# A nanobody against the flagellar chaperone FliS

The target, the flagellar secretion chaperone FliS from Bacillales: MQNAIQQQYLKVQVETASPGELTLLLYQGMVKSLLLAKSQFAQGNFEAMNESLHKVRAIISELIITLNMDYPIANDLRQLYEFYNRYIAEFMIKRKESMLDDVLEFARGLAETWKKAISSLKTGEQHG

The starting nanobody, 123 residues long: QVQLQESGGGLVQPGGSLRLSCAASGDTSNIRVVGWYRQAPGHQRELVAVKVSSVLDRYTESVKGRFTISRDNARKMVYLQMNSLKPEDTAVYYCNARPYDQLKLLGGTPDYWGQGTQVTVSS

Co-folded model of the target and the binder:
Amino acid sequence: MQNAIQQQYLKVQVETASPGELTLLLYQGMVKSLLLAKSQFAQGNFEAMNESLHKVRAIISELIITLNMDYPIANDLRQLYEFYNRYIAEFMIKRKESMLDDVLEFARGLAETWKKAISSLKTGEQHG
Amino acid sequence: QVQLQESGGGLVQPGGSLRLSCAASGDTSNIRVVGWYRQAPGHQRELVAVKVSSVLDRYTESVKGRFTISRDNARKMVYLQMNSLKPEDTAVYYCNARPYDQLKLLGGTPDYWGQGTQVTVSS
Repeated sequence: MQNAIQQQYLKVQVETASPGELTLLLYQGMVKSLLLAKSQFAQGNFEAMNESLHKVRAIISELIITLNMDYPIANDLRQLYEFYNRYIAEFMIKRKESMLDDVLEFARGLAETWKKAISSLKTGEQHG
Repeated sequence: QVQLQESGGGLVQPGGSLRLSCAASGDTSNIRVVGWYRQAPGHQRELVAVKVSSVLDRYTESVKGRFTISRDNARKMVYLQMNSLKPEDTAVYYCNARPYDQLKLLGGTPDYWGQGTQVTVSS
């Protein structure tokens, strides 16, 4: 009875999107906009492609602004964000398709790594 | 410290519209995430909408296409435009604001909450 009452109070706790889930959504948003940009590139629709890439750069800028530099990996991650933000701008000028593939691989790697980290922590809380 | 105050709730007929407002006061410089939550009697508080700066809006499935979250940083206001209201939207609606730490995987950061505004959808 005590555990059932406690679990009912936990169920009425406010559900919020956790910071980790928000970060994953941002990474997934980058992947979505990059896939759209790649499709638009193949169609020769460069104005729409640039709009999609500006969305990616806006997300990267938000990620740079929201880094807590107290984390050990924060400086390395900021350098990666800054590099790929510039690399996207360079791609918009050079239009070399392999550069877009590079950015897509970077965004996918972030999303996959972060998704695994969130999943591992949730299952780790349940490990006995 | 941030203080939030909701307004704009009320009684509305099904199919009607309301615009909820949330006024923030205090030091909002670290607030990157704003949101709206709702709680009906006998239910847990649930996410309605969340906004990360200008780059992400997320909605619970039952309100997609009907509700729109927006933010005016200059006026320190958060809004929820609620269209095509249904009886199941009846709840107390709470404004939420918080900092965002992208590398924090789990757990809460300190959240700021308003006291809520009642929305009742009934004929």

Both chains are numbered sequentially, without an antibody numbering scheme. The site was a largely helical face of FliS. The nanobody's CDR1 and CDR2 lay against target L22, L25, L26 and E62, while CDR3 reached from target A17 past T23, T66 and Y71 to a greasy patch around W114 and L121. All structures and effects on binding described here were computed, and none was measured.

## CDR3 and its surroundings

Trial 1 made the substitutions R58W, R98Y and Q102L in the starting nanobody. R58 had rested on target L25, R98 had hydrogen-bonded to the backbone of target A17, and Q102 had anchored a polar network with target T23, L63, T66 and Y81. The variant was expected to be a far weaker binder, and no reliable complex emerged. Leucine cannot make glutamine's side-chain hydrogen bonds, which may have mattered, but any of the three changes could have contributed.

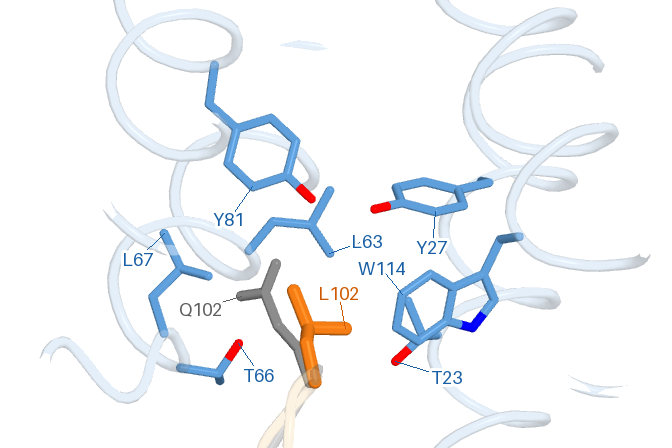
Q102L is shown among target T23, L63, T66 and Y81, with the old side chain gray, the new one orange and target residues blue. The close-ups each come from a single predicted structure, whose polar contacts are dashed; only those that persist from model to model count as bonds in the text.

Trial 2 combined Q102M, L105T and T109A. Q102 had held that network, L105 had lain against target W114, A117 and L121, and T109 had grazed target P19. The prediction was for a weaker binder. Methionine filled the pocket but lacked the side-chain hydrogen bonds to target L63, T66 and Y81, while threonine traded target A117 for I118, and A109 made no lasting contact. Nanobody D101 also let go of target Y71. Nonpolar packing perhaps could not replace the polar network.

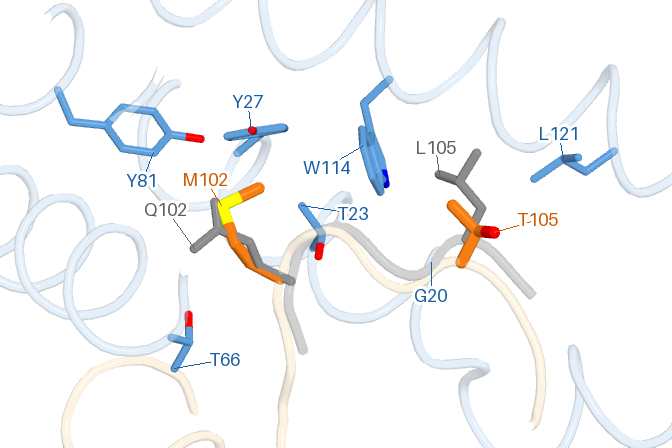
Q102M and L105T are shown with target T23, T66, Y81, W114 and L121.

Trial 3 tested R98D alone, replacing the arginine bonded to the backbone of target A17. This design was expected to bind more weakly than the start. The aspartate only brushed target L22, and the bonds from nanobody D101 to target Y71 and from nanobody K104 to target G20 disappeared. A short, acidic side chain probably could neither reach nor donate to the backbone as arginine had.

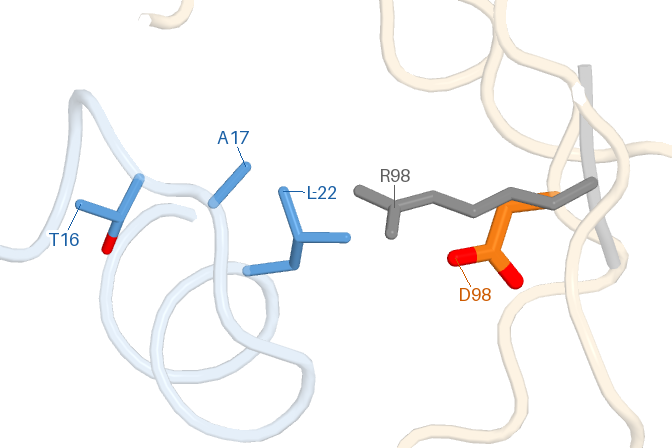
R98D is shown beside target T16, A17 and L22.

In trial 4, G107L placed a side chain where glycine had just skimmed target P19. The result was expected to be a weaker binder. Leucine did settle against P19, but nanobody L105 lost its contact with target A117. The loop may have needed glycine's small size or backbone freedom more than the added contact.

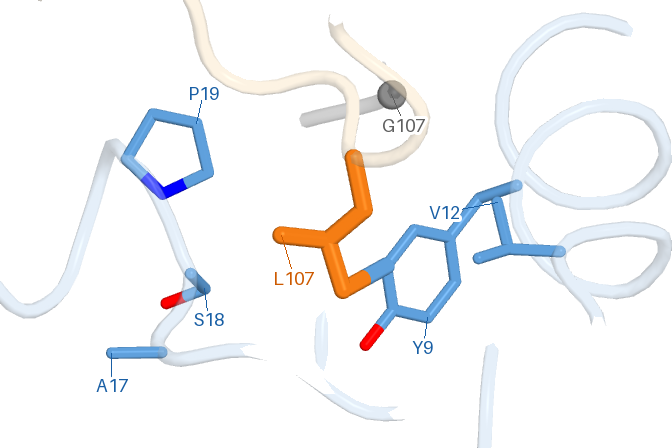
G107L is shown near target A17, S18 and P19.

## The surface around target L22 and E62

Trial 5 introduced R32S, R58Y and D111Y. R32 had formed a salt bridge with target E62, R58 had touched target L25, and D111 had no regular partner. Weaker binding was predicted. The nanobody shifted on the target, with S32 making no lasting contact, Y58 lying against target V14 and Y111 grazing target A17. Loss of the salt bridge was a plausible cause, although it was not tested separately.

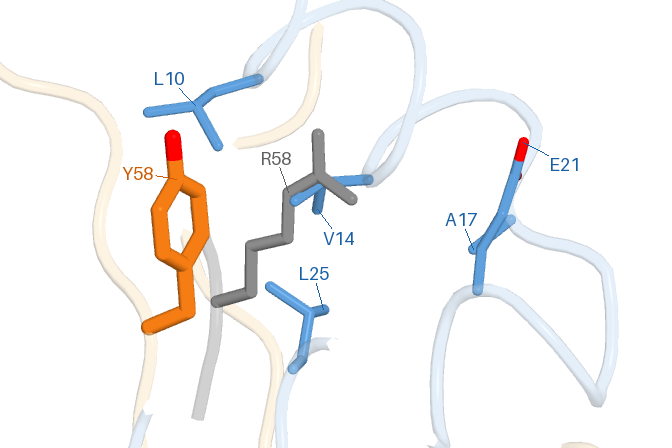
R58Y is shown with target V14, A17, E21 and L25.

Trial 6 brought together V52Q, Y100H and G108P. V52 had scarcely reached target L22 and E62. Y100 had hydrogen-bonded to target T23 and rested on L26 and T66, and G108 had no consistent contact. The variant was expected to be a stronger binder and became the best design so far.

Q52 bonded to the backbone of target L22 and covered L22 and L26. H100 kept a bond to target T23 and added one to the backbone of target P19, while P108 stayed clear of the target. Nanobody R32 also gained contact with target I65 and T66. The longer glutamine and smaller histidine may have shared the surface better, though proline could also have helped by stiffening the loop.

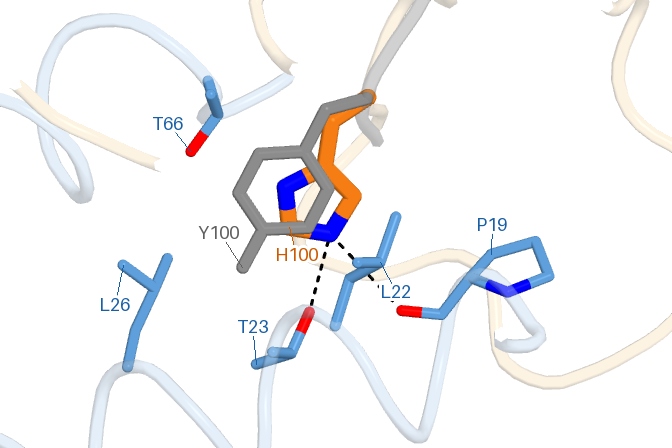
Y100H is shown among target P19, L22, T23, L26 and T66.

## The edge from target T16 to G20

Trial 7 added N30G, S54D and K104R to that design. N30 had no regular target contact, S54 had brushed target A58, and K104 had lain on target P19, with a backbone bond to target G20. This combination was expected to be a weaker binder. R104 preserved the lysine's contacts, and neither G30 nor D54 engaged the target. However, nanobody Q52 swung from target L22 to E62, and H100 lost its bond to target P19, suggesting an indirect disturbance.

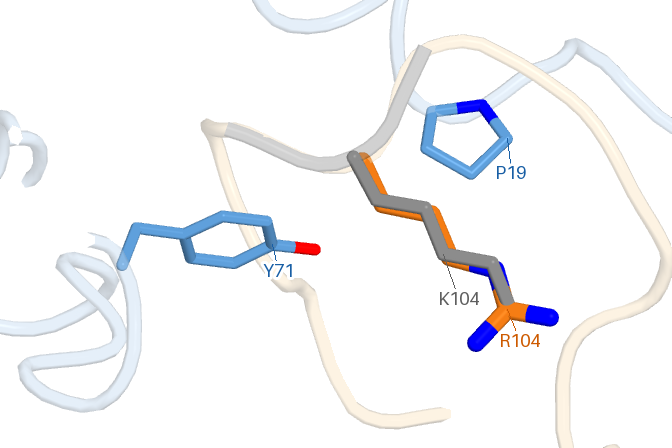
K104R is shown with target P19 and Y71.

Trial 8, also built on the trial 6 design, comprised R98K, K104R and D111Q. R98 had been bonded to target T16 and the A17 backbone, K104 had met target P19 and G20, and D111 had been bonded to target T16. The prediction was for a stronger binder, so all three substitutions were carried forward. Each new residue kept its predecessor's contacts, leaving the gain unexplained. Since K104R also appeared in trial 7, it evidently did not decide either outcome by itself.

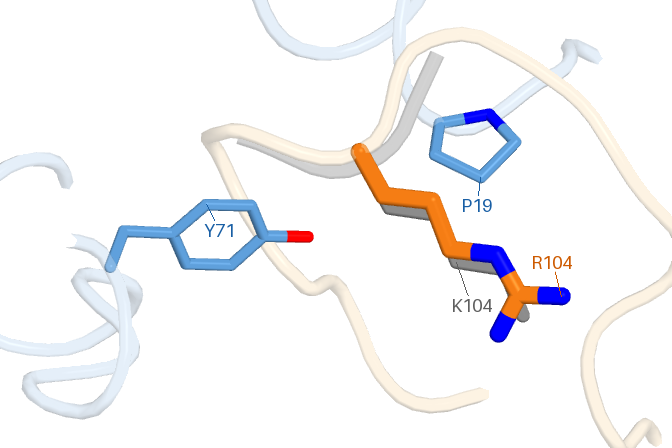
K104R is shown next to target P19 and Y71.

In trial 9 the substitutions were N30G, R58L and K98R. N30 had been free of the target, R58 had leaned on target L25, and K98 had bonded to target T16 and A17. A far weaker binder was expected. Yet L58 and R98 retained those contacts, G30 made none, and the only loss was between nanobody V55 and target K55. So small a change did not account for so large a drop.

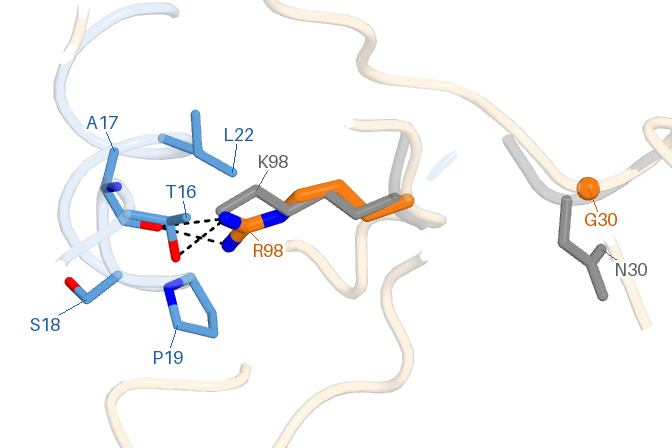
K98R and N30G are shown with target T16, A17, S18, P19 and L22.

Trial 10 paired R58L and K98R with D57E, again replacing the residues that met target L25, T16 and A17, plus an aspartate with no regular partner. It was expected to be about as strong a binder as the trial 8 design, which remained the best so far. E57 found no partner, L58 only grazed target L25, and R98 bonded to target A17 but not T16. The contrast with trial 9 cast suspicion on N30G, perhaps through loosening of CDR1, although D57E might instead have compensated here.

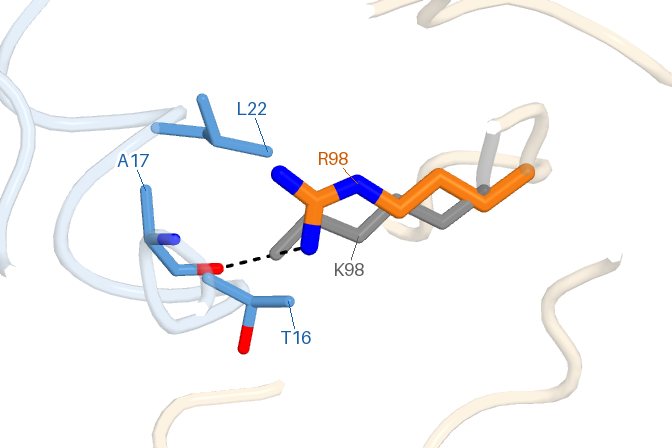
K98R is shown beside target T16, A17 and L22.

## The far end of CDR3 and the CDR2 contacts

Trial 11 made the single substitution T109G, where threonine had lightly touched target P19. Expected to be a stronger binder, this became the best design so far. Glycine still only skimmed P19, but nanobody D101 recovered its hydrogen bond and packing with target Y71. Extra backbone freedom probably let CDR3 seat itself better.

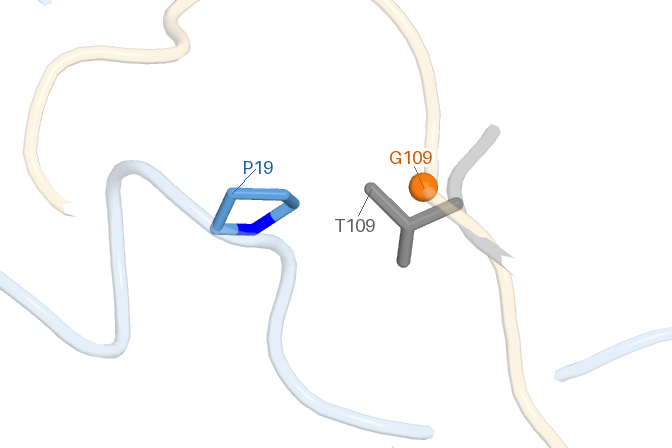
T109G is shown near target P19.

Trial 12 applied Q52V, V55D and Q102Y to the new design. Q52 had engaged target L22 and L26, V55 had rested on target K55, A58 and I59, and Q102 had filled the pocket by target T66 and Y81. The variant was expected to be a far weaker binder and had no dependable docked position. Likely problems were a charge on a nonpolar contact and a ring too bulky for the pocket, but their effects could not be separated.

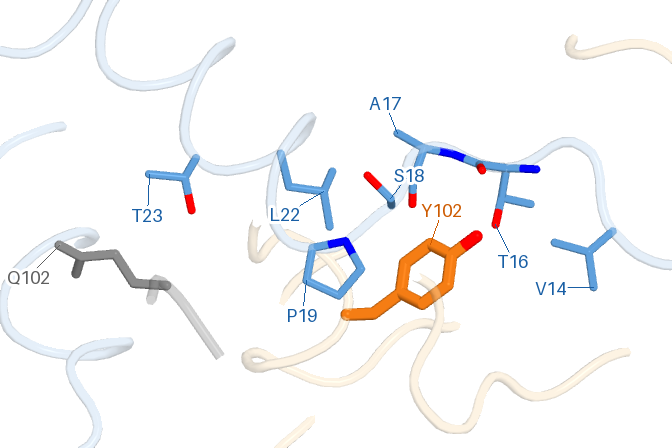
Q102Y, with the variant laid onto the earlier design's pose, is shown with target A17, P19, L22 and T23.

Trial 13 tried R58W, L105F and G107L. R58 had contacted target L25, L105 had sat against target W114, A117 and L121, and G107 had brushed target P19. The design was predicted to be a weaker binder. W58 stayed on L25, L107 hardly reached P19, and F105 added contact with target I118 and a backbone bond to target G20. Meanwhile nanobody K98 and H100 lost their bonds to target T16 and P19, respectively. G107L had already been unfavorable alone, so the larger aromatics were not necessarily responsible.

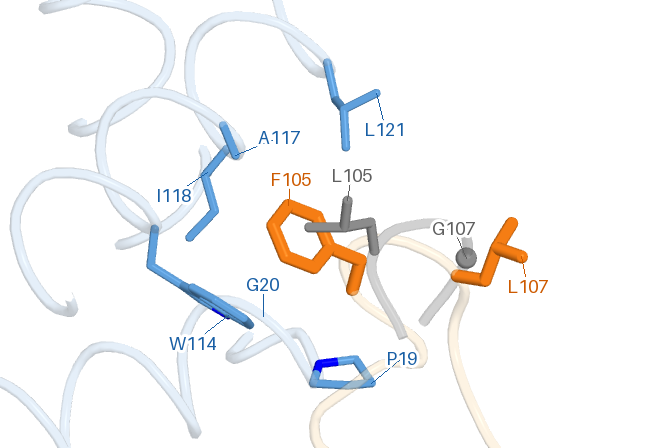
L105F and G107L are shown with target P19, G20, W114, A117, I118 and L121.

Trial 14 combined D57E, K98R and R104K. D57 had no regular partner, K98 had bonded to target T16 and A17, and R104 had met target P19 and G20. These conservative changes were expected to give a weaker binder. All three positions behaved as before, while nanobody Q102 lost some packing on target T23 and L105 gained a backbone bond to target G20. The contacts offered no clear explanation.

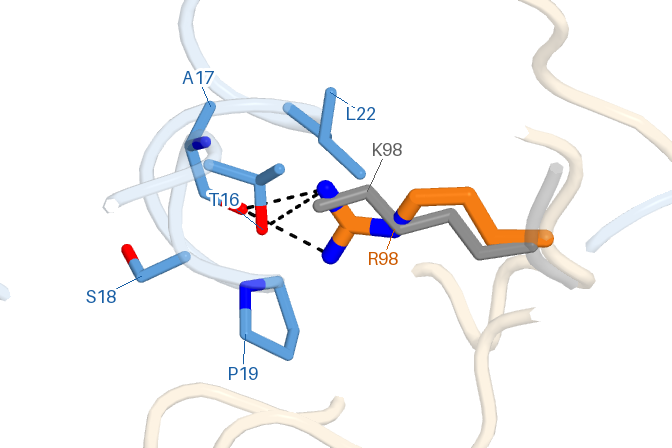
K98R is shown among target T16, A17, S18, P19 and L22.

Trial 15 made L56K, D101S and R104K. L56 had covered target L26, D101 had hydrogen-bonded to target N68 and Y71, and R104 had lain against target P19. A far weaker binder was predicted, with no credible arrangement of the complex. Lysine at 104 had allowed docking before, so the likelier causes were the new charge beside target L26 and the loss of the aspartate's bonds.

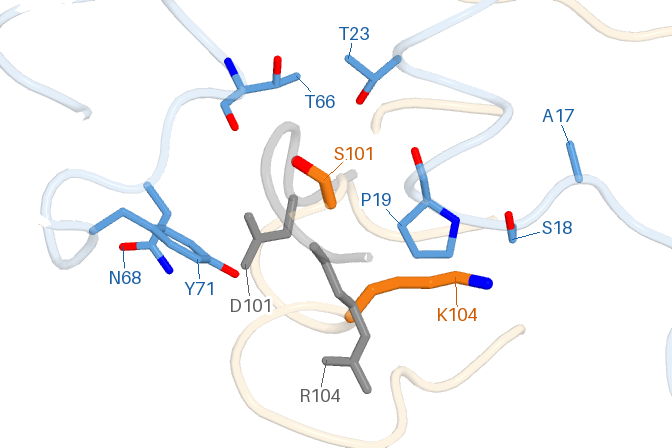
D101S and R104K, with the variant laid onto the earlier design's pose, are shown with target P19, T66, N68 and Y71.

## What FliS asks of a binder

The best design overall came from trial 11. It carried V52Q, R98K, Y100H, K104R, G108P, T109G and D111Q, had a confidently modelled interface, and was expected to be a far stronger binder than the start.

Its sequence: QVQLQESGGGLVQPGGSLRLSCAASGDTSNIRVVGWYRQAPGHQRELVAVKQSSVLDRYTESVKGRFTISRDNARKMVYLQMNSLKPEDTAVYYCNAKPHDQLRLLGPGPQYWGQGTQVTVSS

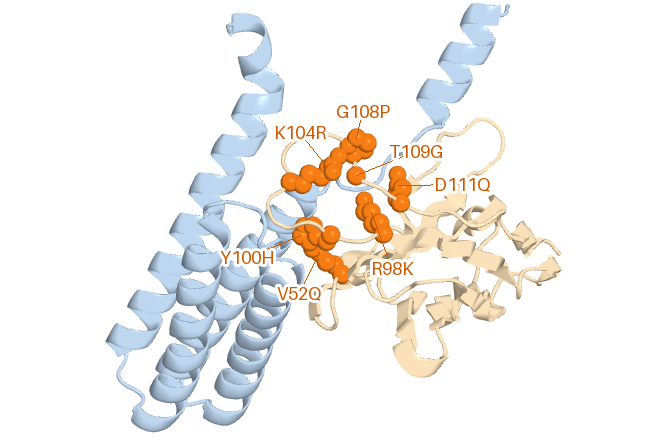
The final complex is shown with the target pale blue, the nanobody pale orange and the side chains that differ from the start as orange spheres.

The predictions favored a CDR3 that combined polar anchors with hydrophobic packing. On the nanobody, that meant glutamine at 102 for the pocket by target T66 and Y81, aspartate at 101 for target N68 and Y71, and a long, basic donor at 98 for the target A17 backbone. Leucines at 103, 105 and 106 covered the patch around target W114 and L121. Beside these, the favored design had Q52 and H100 around target L22 and T23, R32 opposite target E62, and nonpolar V55 and L56 against target I59 and L26.

Single substitutions gave the firmest guidance, favoring glycine at nanobody positions 107 and 109 and disfavoring aspartate at 98. Combined substitutions argued more tentatively against replacing Q102, D101, R32 or N30, and against putting charges at 55 or 56. Added bulk did not reliably help, and the predictions tended to favor keeping the hydrogen-bond network intact and giving CDR3 room to settle.